Side-chain replacements in a minibinder against NhaX

The target is NhaX, a stress response protein from Nitrososphaeria, and the sequence used here may be a single domain of it. The site lies near the end of that chain, where a helix sits beside a beta strand.

Target sequence: MIKNILVTDDGTEVSNRAFEVASEIAKPCDAHVTLLYVVDLIEDPNTMIFGNNKDLIEKAKLMNLKTSKENQWIKKVQQNINKLNQQNITSESICLTGNAAEKILEYASTKKVDMIVKGSSNRLKGISKIKALGSVTRKVSELADCPVLIVH

Starting minibinder, 66 residues: PSATEILKELEERLRNATDPDERERIKDEIFEVLDENADNPDIWVMFYLDENGDFEMEVMPPPKPQ

Structure prediction before any mutation:
């Protein structure tokens, strides 16, 4: 029985389709939907040597990027919450910071999630990979204690 | 062959494979196909643990438009 669905959002268009699929599953199941976004840090501030204004400026730029990603997601998630409310689907949204796969797996296990719905990872076109976002999808799929539905 | 047809073959190969190294190679192929087809809305897959605890994949029919 599916009563607790976790929908992950990585900021891509495929994540929009994952949301739509999760809402379609939740409605007949009378399930609760959690919308989860993980801000995955591009650089670890703890690896920087503190001691001059240049380091502080680079740290500030990183935090501005993180805040911008969070603000963009907040606008999107409000629209999705409104859509779920209009369908009488109970829901909540959560934004975490850290390694995406680790945070998704920890949340799903701790909150006893019945199903994870995740968009397939696609790499941003033309961007050098610091960490393969496809490895997030694979790691979640292989290690989750519940079924993982991958939507394209 | 379409990506869906390839994934259905991989689903069967994974289900029938007992050698751990072969199963890992099949998983590598599965995720490579998914990565290569990330923008294909006809592709739905479910990953799960079967009754023996073995990692499996099932190719799902895509949802109907509403």
């Amino acid at each position: 029985m599916i009563k607790n669905i976790l929908v992950t959002d990585d900021g891509t268009e495929v994540s929009n389709r994952a949301f739509e699929v999760a809402s379609e599953i939740a409605k007949p199941c009378d399930a609760h939907v959690t919308l989860l976004y993980v801000v995955d840090l591009i650089e670890d501030p703890n690896t920087m040597i503190f001691g001059n204004n240049k380091d502080l400026i680079e740290k500030a730029k990183l935090m501005n990027l993180k805040t911008s990603k969070e603000n963009q997601w907040i606008k999107k998630v409000q629209q999705n919450i409104n859509k779920l409310n209009q369908q009488n689907i109970t829901s909540e949204s959560i934004c975490l910071t850290g390694n995406a796969a680790e945070k998704i797996l920890e949340y799903a296990s701790t909150k006893k999630v019945d199903m994870i719905v995740k968009g397939s990872s696609n790499r941003l076109k033309g961007i050098s990979k610091i960490k393969a976002l496809g490895s997030v999808t694979r790691k979640v799929s292989e290690l989750a204690d519940c079924p993982v539905l991958i939507v394209h | 062959p379409s990506a869906t047809e390839i994934l259905k073959e991989l689903e069967e190969r994974l289900r029938n494979a007992t050698d751990p190294d072969e199963r890992e190679r099949i998983k590598d192929e599965i995720f490579e196909v998914l990565d290569e087809n990330a923008d294909n809305p006809d592709i739905w897959v479910m990953f799960y643990l079967d009754e023996n605890g073995d990692f499996e994949m099932e190719v799902m029919p895509p949802p109907k438009p509403q």

All structures and binding outcomes here are computed predictions, and none is a measurement.

In the starting design, the binder's first strand pairs with the target strand at V148 and I150. Its second helix runs past the target's R138 and S141 toward the terminal H152. Each variant makes replacements in the baseline, meaning the best binder so far.

On the matter of M46V, predicted binding suffers. The methionine, in the binder's first strand, rests against the target's M115, P147 and L149. With valine, the binder has no reliable placement on the target, perhaps because a short, branched side chain cannot reach across this nonpolar patch.

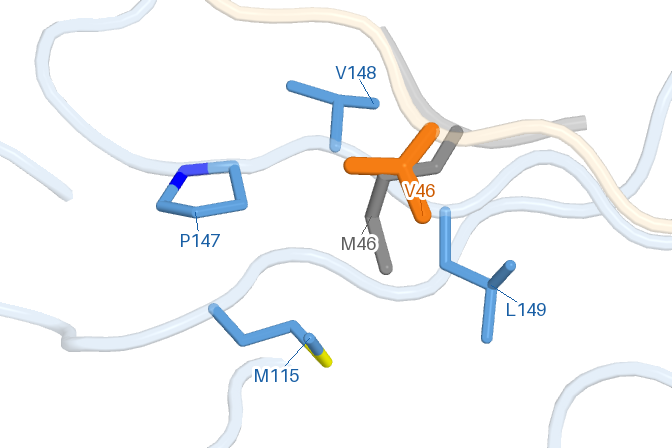
M46V near the target's M115, P147 and L149, with the old side chain gray, the new one orange and target residues blue. Each close-up shows one of several predicted models, with close polar atoms joined by dashes; some don't hold up in repeat predictions, and the text doesn't count them.

In the N37D+M46Q variant, modelled recognition of the target is poorer, and the binder's position is uncertain. N37, in the second helix, originally makes a backbone hydrogen bond with the target's H152. Aspartate adds a charge there, while glutamine brings a polar tip to M46's nonpolar patch. Either could be responsible.

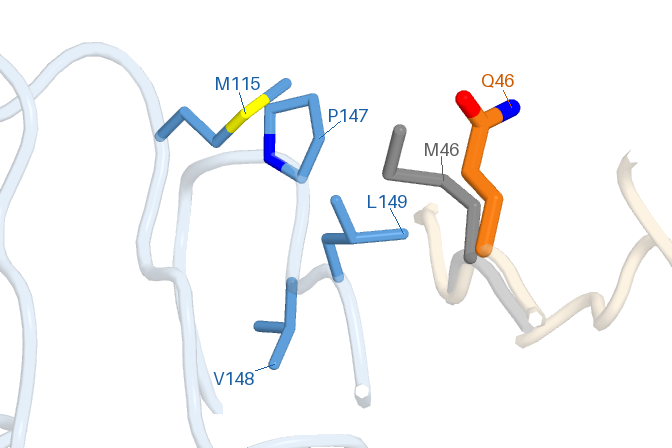
M46Q laid onto the baseline pose, beside the target's M115, P147 and L149.

For F55H, predicted binding is lower. F55, in the binder's second strand, lies against the target's E142, and with histidine no convincing complex emerges. The smaller, more polar ring may be a poor substitute for a hydrophobic surface.

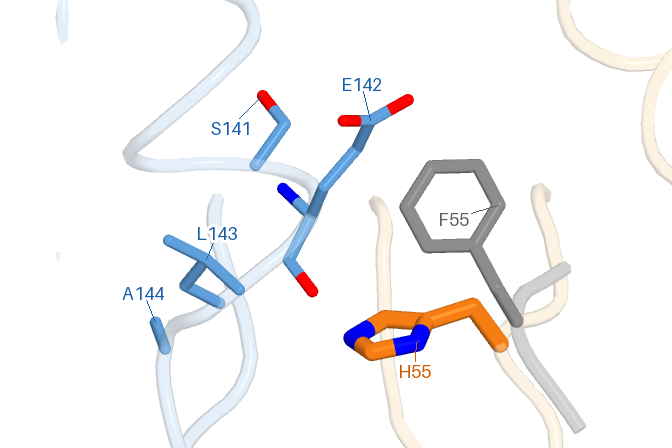
F55H with the target's S141, E142, L143 and A144.

The binder with D35T is a comparable hit to the baseline in the prediction. D35, in the second helix, only grazes the target's G134. The threonine variant docks differently, brushing the target's I57 and K61, so the tie says little about the original site. The replacement is not kept.

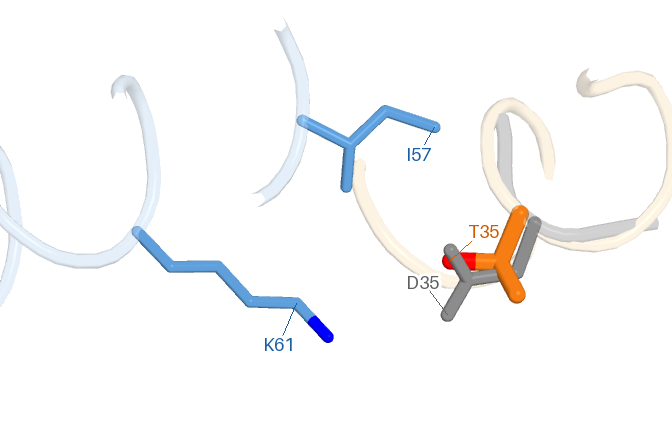
D35T near the target's I57 and K61, with the old binder laid onto the new pose.

The F31M+L34Y variant is expected to bind far less avidly than the baseline. Both positions are in the second helix, where F31 leans on the target's R138 and S141, and L34 on H152. Removing one ring and adding another leaves no dependable pose, and this variant cannot separate the two effects.

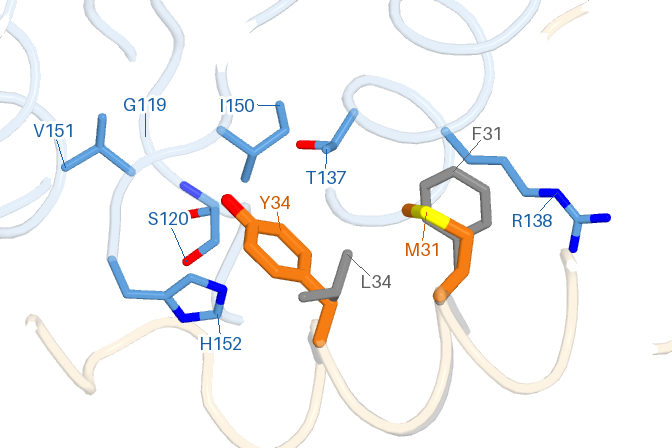
F31M+L34Y laid onto the baseline pose, near the target's R138, I150 and H152.

With L49R, predicted binding improves greatly. The leucine, in the first strand, has no consistent contact with the target, whereas arginine hydrogen bonds to the backbone of the target's E142. Its length and hydrogen-donating tip plausibly tether the binder's strand to the target helix. L49R joins the baseline.

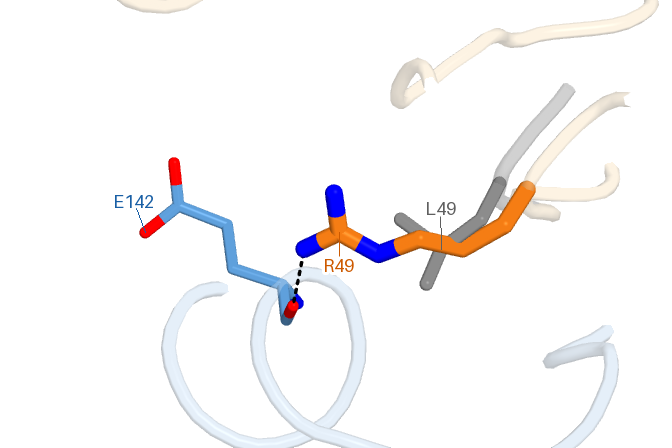
L49R and the target's E142.

In the F47L variant, computed recognition is intact. Like phenylalanine, leucine at this first-strand position nestles against the target's S141 and I150 and keeps the backbone pairing with V148. The binder's M46 also gains contact with the target's M115. A smaller hydrophobic residue seems adequate in this setting, but the baseline retains F47.

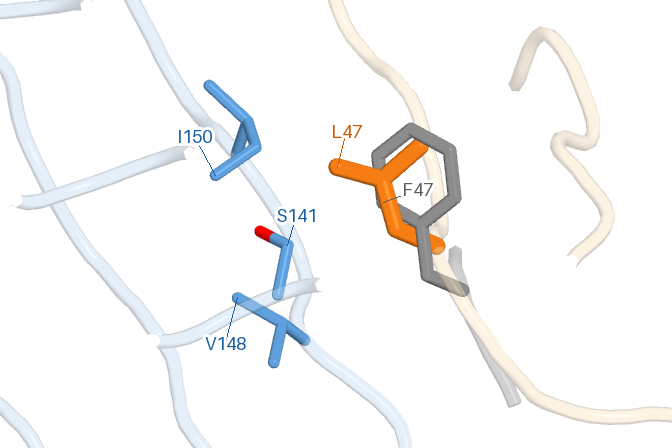
F47L among the target's S141, V148 and I150.

For D35E+E58L, predicted binding is higher. The longer glutamate extends position 35's faint contact from the target's G134 to I130 and K131 as well, and its charge may suit that lysine. Position 58, in the second strand, has no stable target contact before or after. These light contacts do not establish which replacement helps, and both are carried forward.

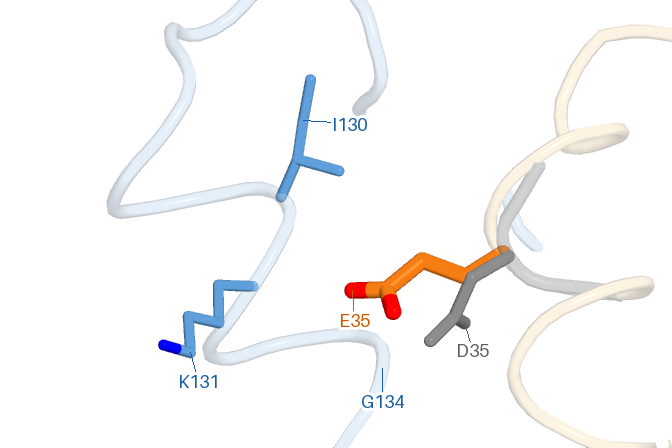
D35E beside the target's I130, K131 and G134.

The binder with L34Y alone is modelled as a far weaker hit than the baseline. Tyrosine keeps leucine's contact with the target's H152 and adds S120 and I150. The binder's F31 reaches the target's E142, and its E32 forms a salt bridge with K129. However, the binder's I43 loses its backbone hydrogen bond to H152, and F55 leaves the target's S141. The bulky ring may shift the binder enough to fray the strand pairing, despite the added contacts.

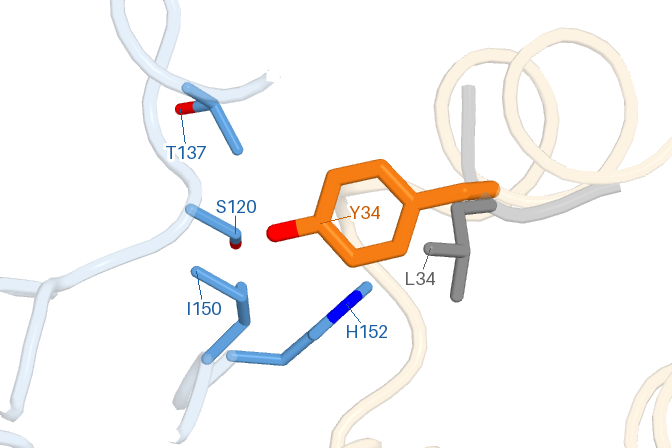
L34Y with the target's S120, T137, I150 and H152.

The F47L variant, now made with D35E+E58L present, is expected to bind less avidly than the baseline. Leucine again preserves the contacts with the target's S141, I150 and V148, so they do not explain the drop. A replacement tolerated in one background may not be tolerated in the next.

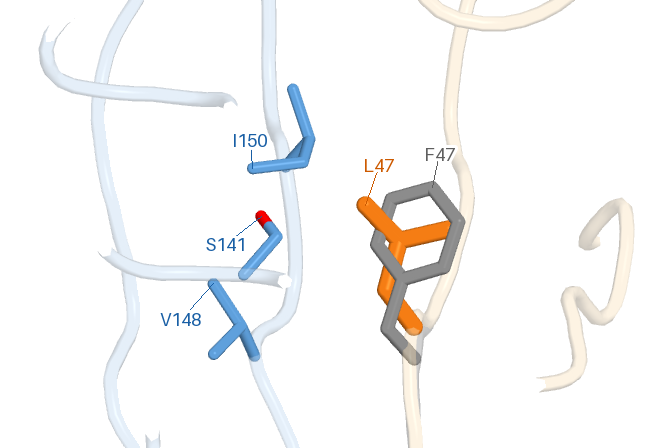
F47L in the updated baseline, with the target's S141, V148 and I150.

As for F55L, predicted binding is essentially unaffected. Leucine stays against the target's E142 but gives up S141, and the binder's Y48 loses touch with the target's P147. Set beside the histidine result, this suggests that hydrophobic character matters more here than a ring. The baseline keeps F55.

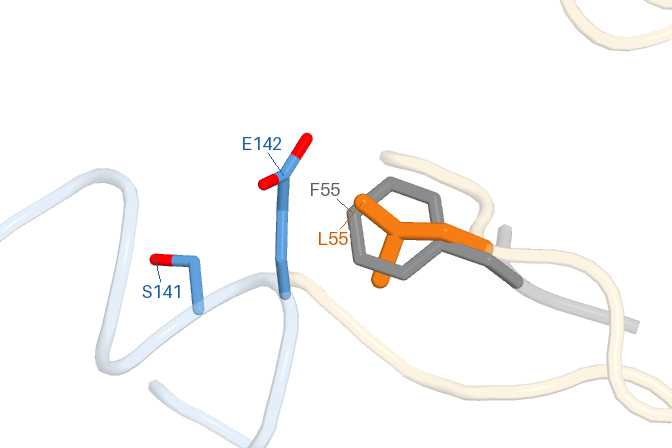
F55L next to the target's S141 and E142.

In the E24Q+F55L variant, modelled recognition is poorer. E24, in the second helix, forms a salt bridge with the target's R138, which neutral glutamine merely skims. L55 again touches only E142. The binder's F31 gains contact with that glutamate, but its K27 loses a salt bridge to it, and I43 loses its backbone bond to the target's H152. Since F55L alone is tolerated, E24Q is the likely cause, at least in this pairing.

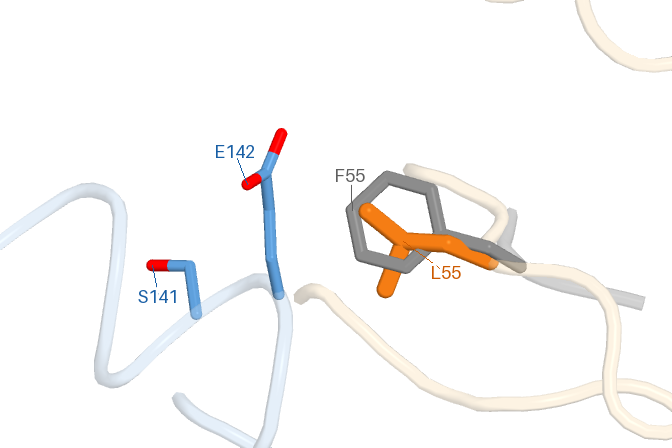
F55L from the E24Q+F55L variant, with the target's S141 and E142.

For F31V+A38G, predicted binding is much lower, and the binder cannot be placed with confidence. Valine lacks the broad ring that covers the target's R138 and S141. Loop residue A38 only brushes the target's S120 and H152, but glycine could loosen the loop, so either change may contribute.

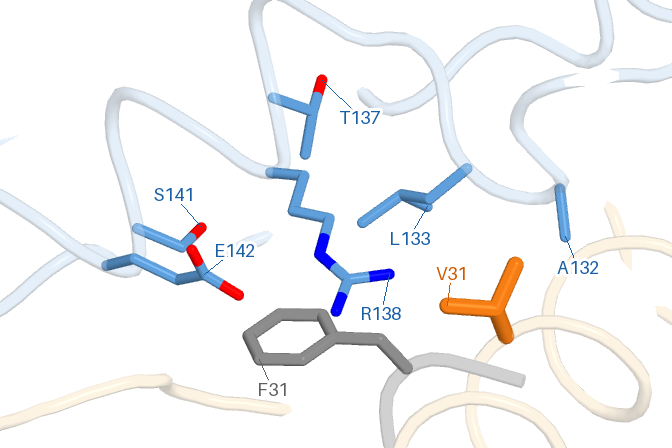
F31V near the target's T137, R138, S141 and E142.

The binder with F31Y+A38S is computed to be a comparable hit to the baseline. Tyrosine keeps a ring against the target's R138, reaches E142 and hydrogen bonds to S141. Serine, like alanine, makes only glancing contact with the target's S120 and H152. These conservative changes appear to preserve the fit, and neither is adopted.

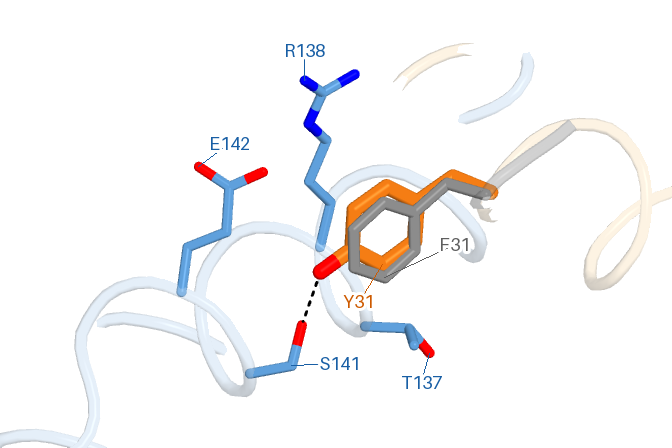
F31Y with the target's R138, S141 and E142.

The L34M+F47M variant is predicted to bind less avidly than the baseline. M34 keeps contact with the target's H152, adds a backbone hydrogen bond to it and reaches I150, while M47 retains phenylalanine's contacts. Elsewhere, the binder's M46 takes over from W44 against the target's L149, and I43 loses its backbone bond to H152. Two flexible side chains may seat the strand less well, though their effects are not separable.

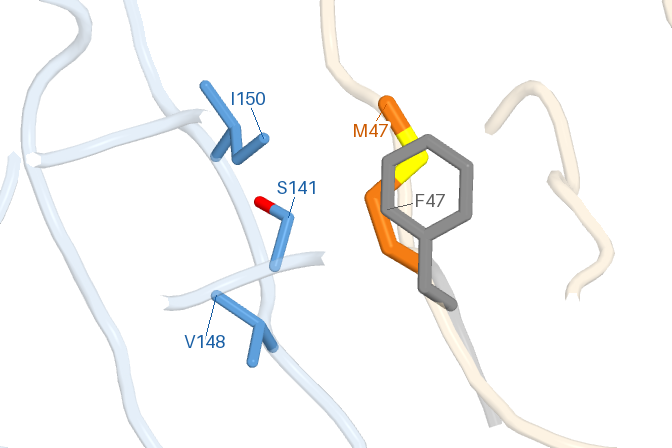
F47M among the target's S141, V148 and I150.

With E24L, predicted binding suffers. Leucine cannot form glutamate's salt bridge and scarcely meets the target's R138, and the binder's F55 slips off the target's S141. Both uncharged residues tried at position 24 accompany a loss, which suggests that the negative charge is useful despite the target's like-charged E142 nearby.

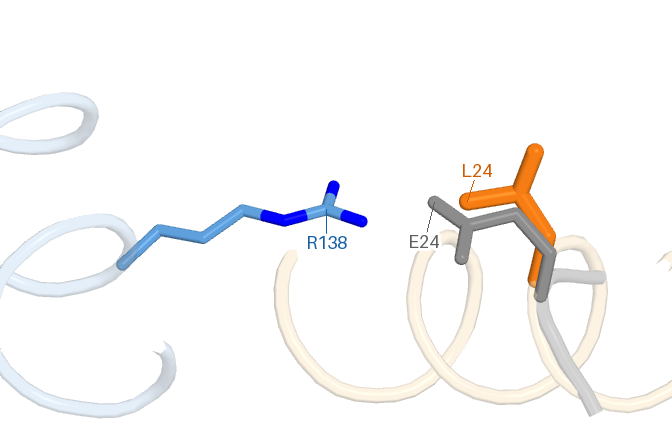
E24L and the target's R138.

In the F47D variant, computed recognition is far poorer, with no trustworthy pose. Aspartate puts a short, charged group where phenylalanine meets the target's S141 and I150. Burying that charge is probably costly and could also disturb the backbone pairing with V148.

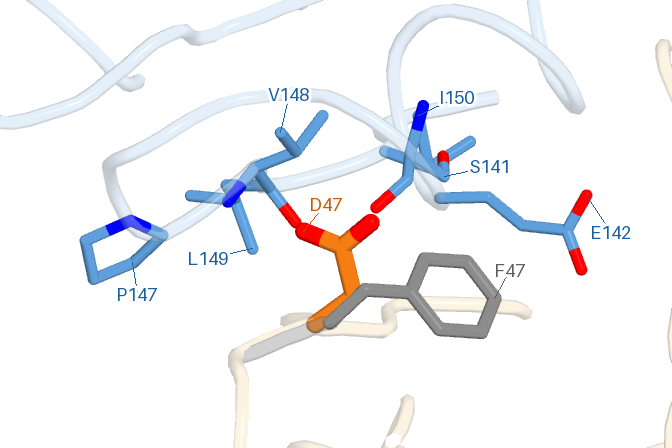
F47D laid onto the baseline pose, near the target's S141, V148 and I150.

The best design overall carries D35E+L49R+E58L. Its interface is confidently modelled, and it is predicted to bind far better than the starting design.

Final sequence: PSATEILKELEERLRNATDPDERERIKDEIFEVLEENADNPDIWVMFYRDENGDFEMLVMPPPKPQ

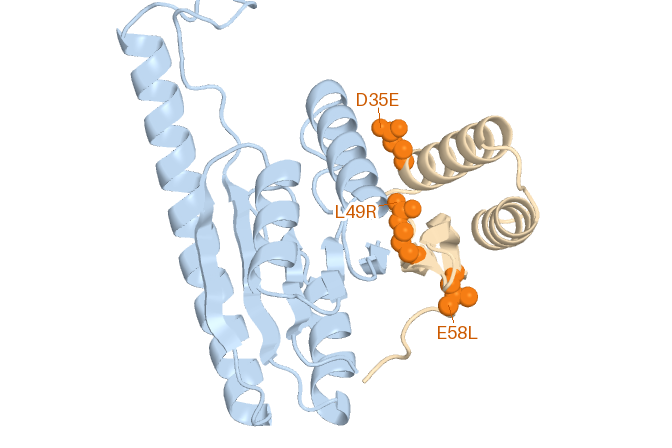
The final complex, with the target pale blue, the binder pale orange and the side chains of D35E+L49R+E58L as orange spheres.

The predictions favor a binder that pairs with the target's last strand while gripping the neighboring helix. The binder's I43, V45 and F47 make backbone bonds to the target's H152, I150 and V148, with W44, M46 and Y48 covering nonpolar surface alongside. Of the residues tried, methionine suits position 46 best and phenylalanine is the most dependable at 47.

Against the target helix, they favor acidic residues at binder positions 24 and 28 for R138, lysine at 27 for E142, an aromatic ring at 31 and a hydrophobic side chain at 55. Arginine at 49, reaching the backbone of E142, brings the clearest gain, and E35 and L58 help as a pair. The changes to avoid are tyrosine in place of leucine at 34, aspartate at 47, histidine at 55 and loss of the charge at 24. Extra contacts also look like a poor trade when they come with the loss of I43's backbone bond to the target's H152.